Side-chain changes in an antibody Fv against a PTS EIIA type-4 domain

The target is a PTS EIIA type-4 domain-containing protein from Bacillaceae.

Target sequence: MINILVVTHGKMAEGIIHSAKMFTSEADNVEFLCLMEDMGQDELSDLMNEKMKGLSNEEQFLIFCDIIGGTPFKISSKFSFNNDNVSVFYGVNLPILVHAILTRDGKCLSSLTSELVEVSHDSLGLSDI

Starting Fv, with VH and VL each numbered sequentially: VH: EVQLVESGGGLVQPGRSLRLSCTASGFTFSDYDMSWVRQAPGKGLEWVAEIKMKGNVPHTEYAESVKGRFTISRDDSKSIVYLQMNSLRTEDTALYYCTRVVDELIPSTPVIVSYMDVWGKGTTVTVSS VL: DIQMTQSPSSVSASVGDRVTITCRASQSVIILLNWYQQKPGKAPKLLIYAASYLQSGVPSRFSGSGSGTDFTLTISSLQPEDFASYFCQQWLMLPLTFGGGTKVEME

A model of the two together, with the target as the first chain:
């Protein structure tokens, strides 16, 4: 099973997971970290290590971030660079997070992330109705 | 009008300590992250350390080559950033620049980018027996 | 660490020439790449940030392009004040790393 970790500026990560739970009763191994104004890079990195503690060669992590280039993204990218079992997806929104939770079972990271990129093109738009 | 002026460089023996200062003027110092970059004679540029603006808890980051030996700090009331350099080595010989760091959200992409838009003239540190 | 490789290490050129400098990252830095100019005896000066955005006050003859691992700085018509060293710099991931530099000299 692919573990999901949402890491964002502020309380977005906590809130988006609360919202996702309205669409699924099965949210095991879906966790969050919120970068608060009084938190630094070292502190966030330590918290991420704790959430990923016990990572085996078989355990996989998909990290969702809010915005490319921000601190959550940069620290997550370092984990992905150092571990083939870790992938980073930025620009998370509710449809994409829910899709990942509902469809991750039985997939590898490369398969799931490719699917998420494809679906993401339709996750945002201006209503034409 | 925006200026960074470094001071405190000199000739020291290996194992000794030196404290560099960077005095800022012409801008609201407390709104900016600050950094130190060094350049060995005839060599390229090497990042040394970074300190975040005081509006958050000040967080510091260091290059691996100086971690544990160098300490960056700031005094926003005096508009000064410091670099305390302990246990100096001959490979620390360089011209040390103070830099102002900008984090900018580029909305059209969107992406958060960082760059060093203002550099001081540098102060020379020579570590020699 | 992300290594930044610049080429050429030096180029001899005349006023009016088109000069192209390349920078290659050991892994993708997306567009998180900056370019700096350093004249002899002077501090570096920011030219371009985020691969292609010109810093305020930089002449339009300077342009940047690229994404991922391959980046280019172009000077469309070299001026006397452009003889300098040029450095790329990634800011995707700590430690921040600079390219080795490219010296543009008068022929």
């Amino acid at each position: 099973m692919i573990n999901i970790l949402v890491v964002t500026h502020g309380k977005m990560a906590e809130g988006i997971i609360h919202s996702a739970k309205m669409f699924t009763s099965e949210a095991d191994n879906v966790e969050f970290l919120c970068l608060m104004e009084d938190m630094g890079q070292d502190e966030l990195s330590d918290l991420m290590n704790e959430k990923m503690k016990g990572l085996s060669n078989e355990e996989q992590f998909l990290i969702f971030c809010d915005i490319i280039g921000g601190t959550p993204f940069k620290i997550s990218s370092k984990f992905s660079f150092n571990n083939d079992n870790v992938s980073v997806f930025y620009g998370v929104n509710l449809p994409i997070l829910v899709h990942a939770i509902l469809t991750r079972d039985g997939k590898c990271l490369s398969s799931l992330t490719s699917e998420l990129v494809e679906v993401s093109h339709d996750s945002l738009g201006l209503s034409d109705i | 009008e925006v200026q960074l002026v470094e001071s405190g460089g000199g000739l020291v023996q290996p194992g000794r300590s030196l404290r560099l200062s960077c005095t800022a003027s012409g801008f609201t110092f407390s709104d900016y992250d600050m950094s130190w970059v060094r350049q060995a004679p005839g060599k390229g540029l090497e990042w040394v350390a970074e300190i975040k603006m005081k509006g958050n808890v000040p967080h510091t980051e260091y290059a691996e080559s100086v971690k544990g030996r160098f300490t960056i700090s700031r005094d926003d009331s005096k508009s000064i950033v410091y670099l305390q350099m302990n246990s100096l080595r001959t490979e620390d010989t360089a011209l040390y620049y103070c830099t102002r760091v900008v984090d900018e959200l580029i909305p059209s992409t969107p992406v958060i980018v960082s760059y060093m838009d203002v550099w001081g003239k540098g102060t020379t540190v020579t570590v020699s027996s | 660490d992300i290594q930044m490789t610049q080429s050429p290490s030096s180029v001899s050129a005349s006023v009016g020439d088109r000069v192209t400098i390349t920078c290659r990252a050991s892994q993708s830095v997306i567009i998180l790449l900056n370019w700096y100019q350093q004249k002899p005896g002077k501090a570096p000066k920011l030219l371009i940030y985020a691969a292609s955005y010109l810093q305020s006050g930089v002449p339009s003859r300077f342009s940047g392009s690229g994404s991922g691992t391959d980046f280019t700085l172009t000077i469309s018509s070299l001026q006397p004040e452009d003889f300098a060293s040029y450095f790329c710099q990634q800011w995707l991931m700590l430690p921040l790393t600079f390219g080795g530099g490219t010296k543009v000299e008068m022929e």

All structures and outcomes here are computed predictions rather than measurements.

Trial 1. The change is VL Trp91 to Glu, in CDR-L3. The starting design cannot be placed reliably on the target, so the tryptophan's contacts are unknown. If the binder takes on this change, its predicted engagement is enhanced, and the variant becomes the running best. Glu91 forms a salt bridge with target Lys74 and hydrogen-bonds to it through the backbone. Pairing opposite charges probably helps anchor the loop.

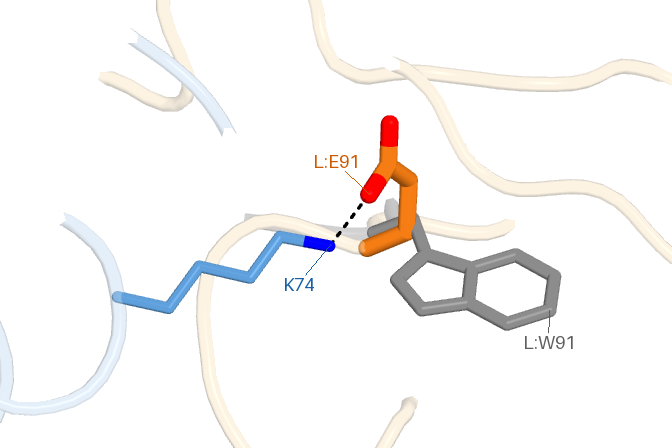
VL Trp91 to Glu beside target Lys74, with the old side chain gray, the new one orange and the target residue blue. Throughout, dashed lines are the polar contacts of just the one model drawn; the text counts only contacts that most of the models share.

Trial 2. Two CDR-L3 changes come together: VL Met93 to Leu and VL Leu94 to Tyr. Met93 rests against target Ser77, Lys78 and Phe81, while Leu94 grazes target Gln41 and Lys78. Predicted binding afterward is far worse than that of the running best, and both changes are dropped. The model no longer settles on a dependable binding position. Branched leucine may fit where methionine lay only awkwardly, or tyrosine may be too bulky; the trial cannot separate the two.

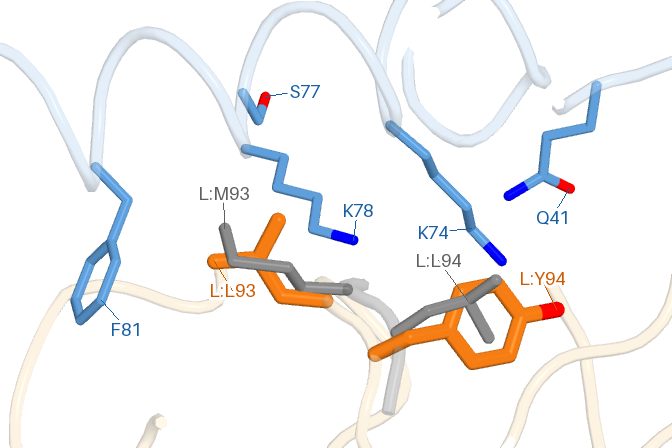
VL Met93 to Leu and VL Leu94 to Tyr, with target Gln41, Lys74, Ser77, Lys78 and Phe81.

Trial 3. VL Glu91 to Asp shortens the residue that holds target Lys74 by a salt bridge and a backbone hydrogen bond. Modelled binding suffers, so glutamate stays. Aspartate keeps the salt bridge but loses the backbone bond. Charge alone seems insufficient: glutamate's extra methylene may let both interactions form at once.

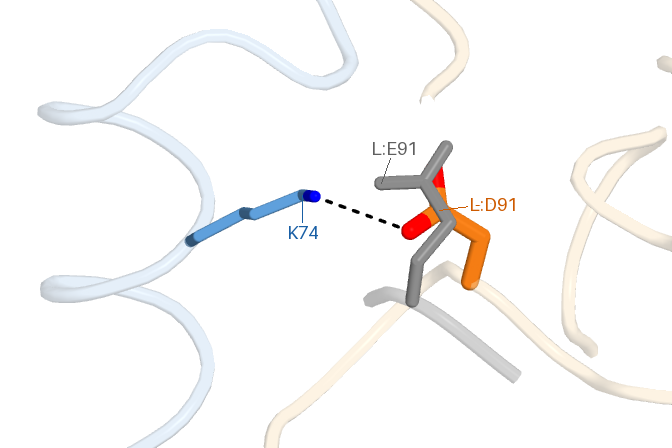
VL Glu91 to Asp, with target Lys74.

Trial 4. VL Gln27 to Trp alters a CDR-L1 residue lying against target Phe81. The takeaway is that predicted binding improves, and the change is carried forward. Trp27 covers target Ser80 as well as Phe81. Elsewhere, VH His59 leaves target Met39, VH Pro110 leaves target Ile67, and VH Glu61 is no longer close to the like-charged target Asp42. The broad indole plausibly suits this aromatic patch of helix, and reduced repulsion may also contribute.

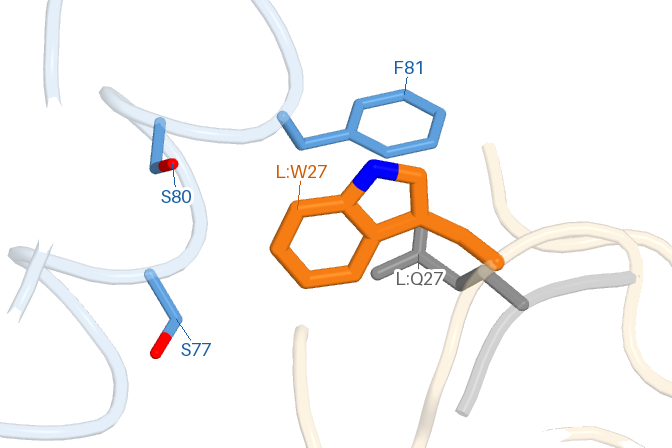
VL Gln27 to Trp, with target Ser77, Ser80 and Phe81.

Trial 5. In CDR-H3, the change is VH Ile112 to Gln. Isoleucine contacts target Ile67, Gly69 and Gly70 and shares a backbone-to-backbone hydrogen bond with target Ile68. Against the running best, this is predicted to make a better binder, and it is kept. Glutamine retains the bond and the glycine contacts but gives up Ile67. No new contact explains the gain; perhaps a flexible, unbranched polar side chain sits more comfortably beside the exposed backbone of this glycine-rich loop.

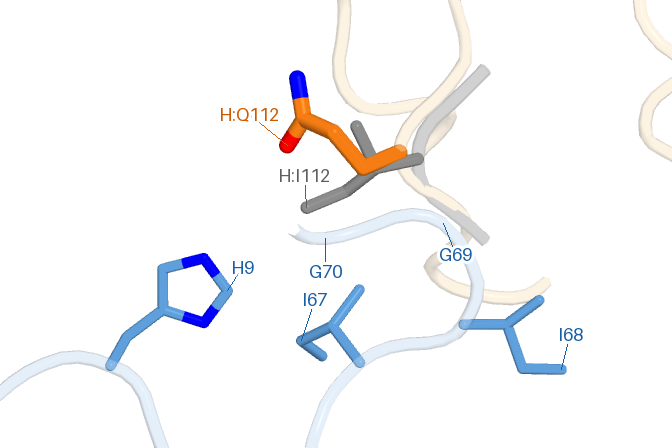
VH Ile112 to Gln, with target His9, Ile67, Ile68, Gly69 and Gly70.

Trial 6. VH Lys52 to Met removes a charge from a CDR-H2 residue that only brushes target Gln41. With this change, engagement is expected to be preserved, and the running best stands. Methionine makes no lasting target contact, although VL Trp27 now reaches target Ser77. The lysine probably contributes little at this edge of the interface.

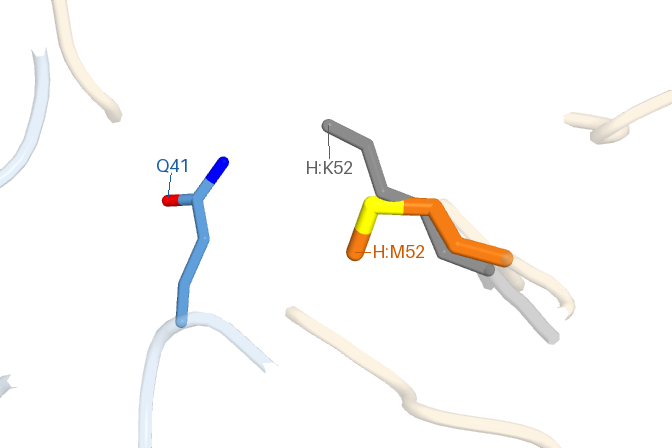
VH Lys52 to Met, with target Gln41.

Trial 7. VL Leu32 to Val trims a CDR-L1 side chain that sits against target Gly69. Computed binding is far worse than that of the running best, so leucine remains. Valine has no consistent contact with the target, and VL Met93 loses its contact with target Ser77. Because glycine has no side chain, a partner must reach all the way to its backbone. Valine likely falls short, and may unsettle the neighboring CDR-L3 as well.

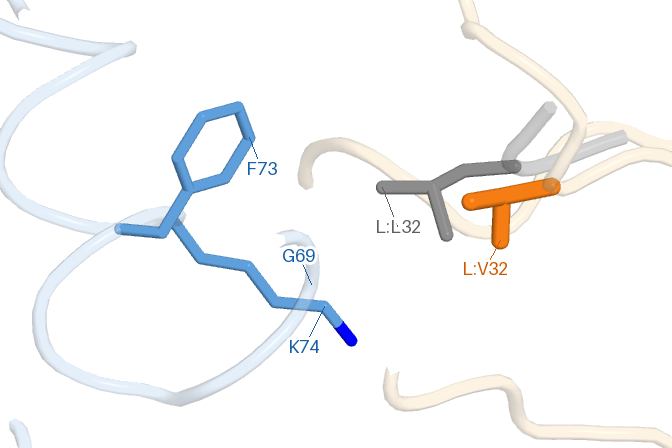
VL Leu32 to Val, with target Gly69, Phe73 and Lys74.

Trial 8. VH Val111 to Thr puts a hydroxyl in place of a methyl group on a CDR-H3 residue touching target Ile68. Predicted binding is essentially unaffected, and valine is retained. Threonine touches the same isoleucine. The two side chains have nearly the same outline, suggesting that shape matters more here than strict hydrophobicity.

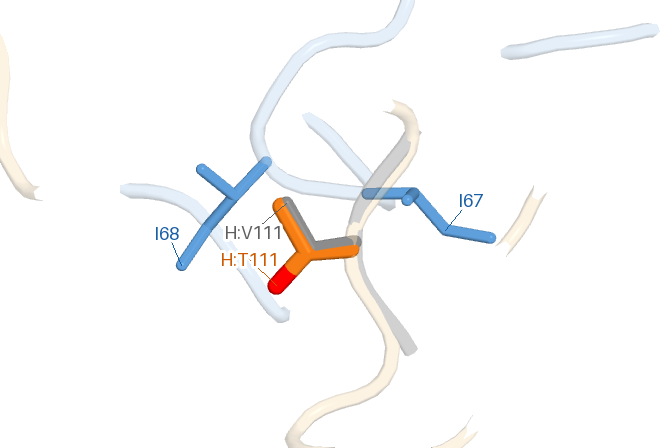
VH Val111 to Thr, with target Ile67 and Ile68.

Trial 9. VH Gln112 to His replaces the residue that pairs its backbone with target Ile68 and lies over target Gly69 and Gly70. Here, modelled binding deteriorates, and glutamine stays. Histidine keeps all these interactions, and VH Leu105 gains contact with target Ile67, so the contacts do not explain the loss. A rigid ring may adapt to the loop less readily than a flexible chain.

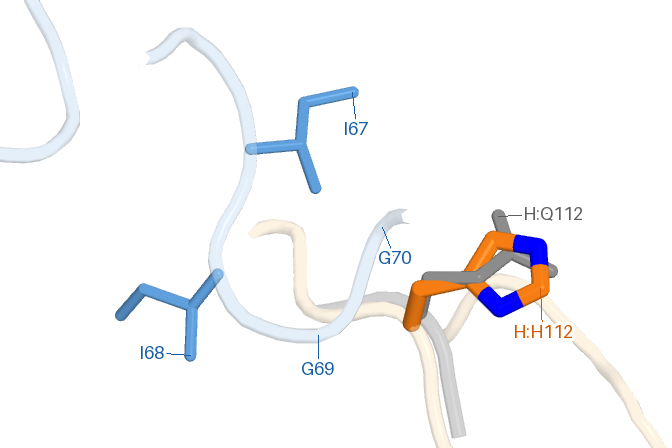
VH Gln112 to His, with target Ile67, Ile68, Gly69 and Gly70.

Trial 10. VL Glu91 to Arg reverses the charge of the residue joined to target Lys74 by a salt bridge and a backbone hydrogen bond. Against the running best, this is predicted to leave a much poorer binder, and it is discarded. The backbone bond survives, but the salt bridge is gone. Arginine probably also repels the lysine, reinforcing the case for an acid here.

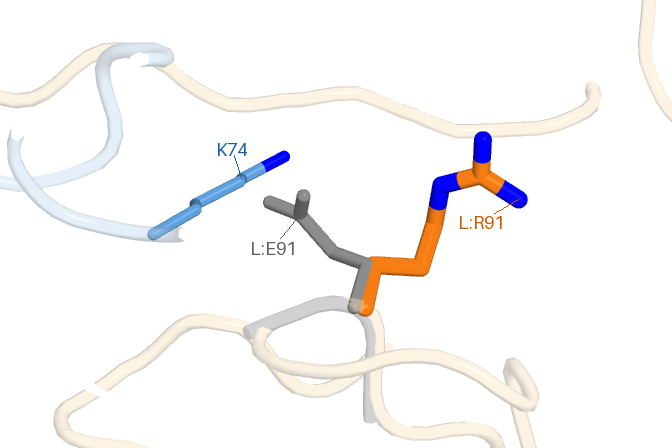
VL Glu91 to Arg, with target Lys74.

Trial 11. This trial combines VH Pro58 to Ile, in CDR-H2, with VL Leu94 to Thr, in CDR-L3. In the running best, Pro58 has no persistent target contact, and the backbone of Leu94 hydrogen-bonds to target Lys78. If the binder takes on both, its predicted engagement is enhanced, and both are carried forward. Thr94 keeps the backbone bond and adds a side-chain hydrogen bond to Lys78, while Ile58 just grazes target Asp42. VH His59 leaves target Gly40 and now contacts and hydrogen-bonds to target Gln41, and the framework residue VH Glu61 gains a salt bridge with Lys78. This richer polar network likely explains the improvement, but neither change can be credited alone.

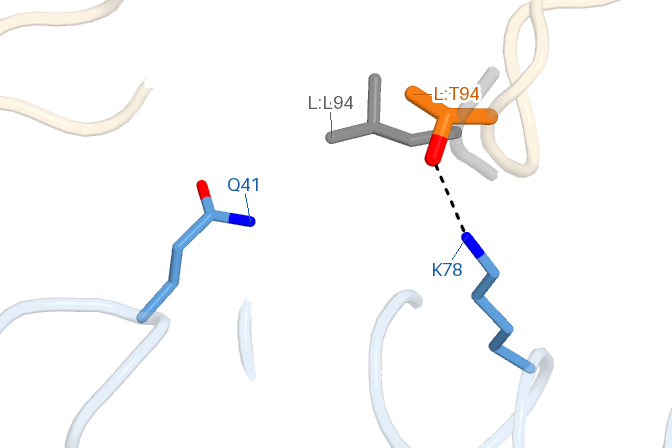
VL Leu94 to Thr, with target Gln41 and Lys78.

Trial 12. VL Ile30 to Phe enlarges a CDR-L1 residue nestled against target Ile68, Phe73 and Tyr90. Expected binding is on par with that of the running best, which keeps isoleucine. Phenylalanine meets the same residues, and VH Lys54 gains contact with target Glu37. The patch apparently has room for a ring without rewarding it.

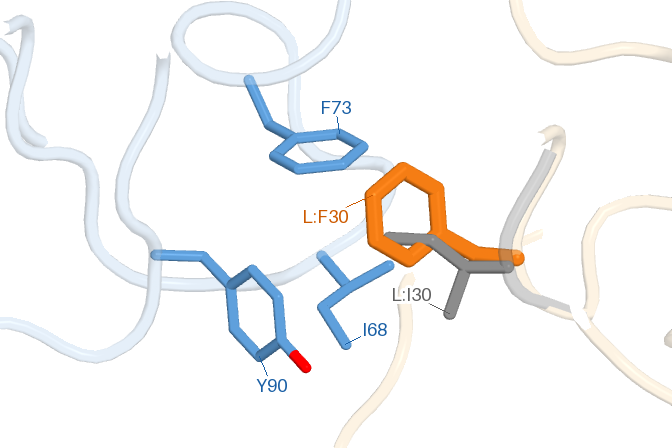
VL Ile30 to Phe, with target Ile68, Phe73 and Tyr90.

Trial 13. VL Ile30 to Glu introduces a charge where isoleucine meets target Ile68, Phe73 and Tyr90. Computed binding is about the same, and the change is not adopted. Glutamate touches only Ile68, and the salt bridge between VH Glu61 and target Lys78 disappears. The contacts do not explain the level outcome, which suggests that an interaction can be present without being essential.

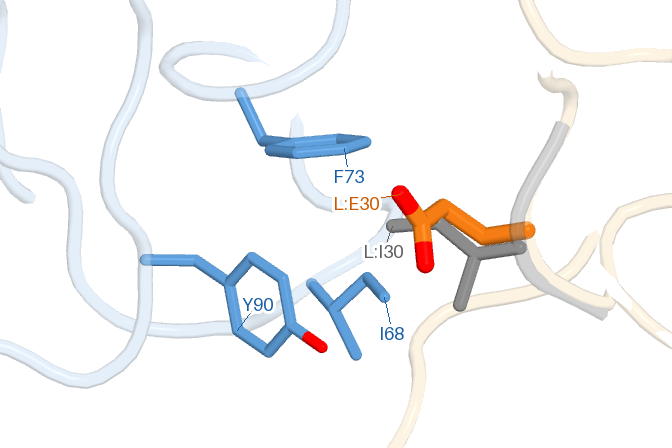
VL Ile30 to Glu, with target Ile68, Phe73 and Tyr90.

Trial 14. VH Ser114 to Val alters a CDR-H3 residue in glancing contact with target Lys74. The takeaway is that predicted binding holds steady, and serine stays. Valine's contact with the lysine is just as light, so probably neither side chain is engaged enough to matter.

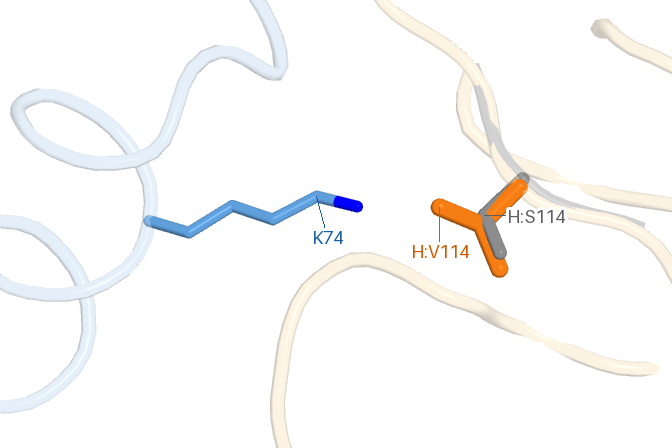
VH Ser114 to Val, with target Lys74.

Trial 15. VH Ile58 to Leu moves the branch point of a side chain that skims target Asp42. Against the running best, this is predicted to leave binding largely unchanged, and isoleucine remains. Leucine makes no sustained target contact, implying that the touch on Asp42 is worth little.

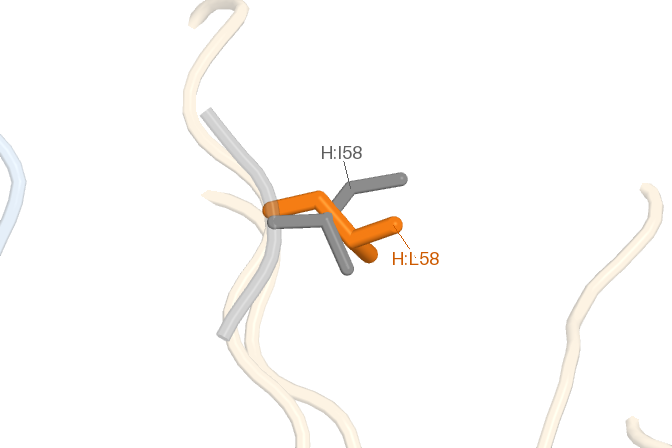
VH Ile58 to Leu, with no target residue near enough to be drawn.

Trial 16. VH Gln112 to Lys adds a positive charge to the residue that bonds to the backbone of target Ile68 and covers target Gly69 and Gly70. Engagement is expected to be preserved, and the running best keeps glutamine. Lysine maintains these interactions, while VH Lys54 gains a hydrogen bond to the backbone of target Met36 and contact with target Glu37. Lysine and glutamine are both flexible and polar, which may be why they fare better here than isoleucine or histidine.

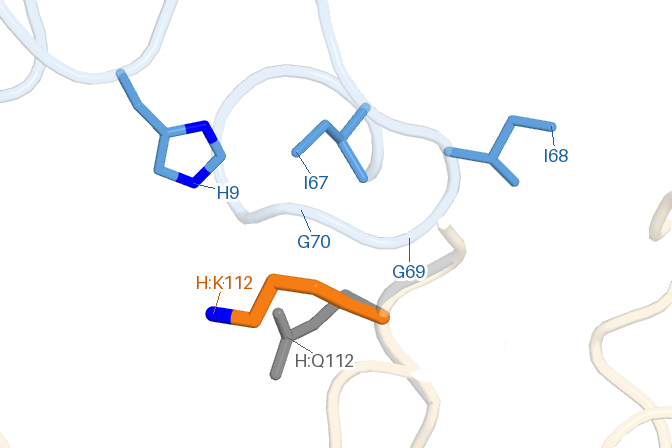
VH Gln112 to Lys, with target His9, Ile67, Ile68, Gly69 and Gly70.

The best design overall is the one from trial 11. It carries VH Pro58 to Ile, VH Ile112 to Gln, VL Gln27 to Trp, VL Trp91 to Glu and VL Leu94 to Thr. Its predicted binding is far better than that of the start, and its interface is modelled with confidence.

Final sequence: VH: EVQLVESGGGLVQPGRSLRLSCTASGFTFSDYDMSWVRQAPGKGLEWVAEIKMKGNVIHTEYAESVKGRFTISRDDSKSIVYLQMNSLRTEDTALYYCTRVVDELIPSTPVQVSYMDVWGKGTTVTVSS VL: DIQMTQSPSSVSASVGDRVTITCRASWSVIILLNWYQQKPGKAPKLLIYAASYLQSGVPSRFSGSGSGTDFTLTISSLQPEDFASYFCQQELMTPLTFGGGTKVEME

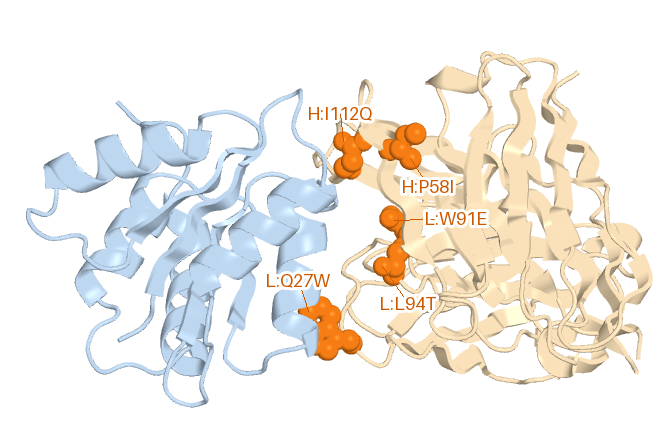
The whole final complex, with the target pale blue, the binder pale orange and side chains that differ from the start as orange spheres.

Against this target, the predictions favor glutamate at VL 91, with both the charge and the reach to engage target Lys74. Along the same helix, they favor a broad aromatic at VL 27 over target Ser80 and Phe81, with VL Ile2 and Met93 also meeting Phe81 and VL Leu92 meeting target Phe73 and Ser77. The preferred design gives target Lys78 polar partners in VL Thr94 and VH Glu61, while VH His59 hydrogen-bonds to target Gln41 and Asp42; the threonine's benefit is seen only together with the replacement of VH Pro58.

At the target loop from Ile67 to Gly70, the predictions favor leucine's length at VL 32 and a flexible polar side chain, glutamine or lysine, at VH 112, whose backbone pairs with target Ile68. VL 30 and VH 52, 58, 111 and 114 tolerate the single changes tried. The choices to avoid, on these predictions, are arginine, tryptophan or the shorter aspartate at VL 91, valine at VL 32, isoleucine or histidine at VH 112, and the combination of VL Leu93 with VL Tyr94.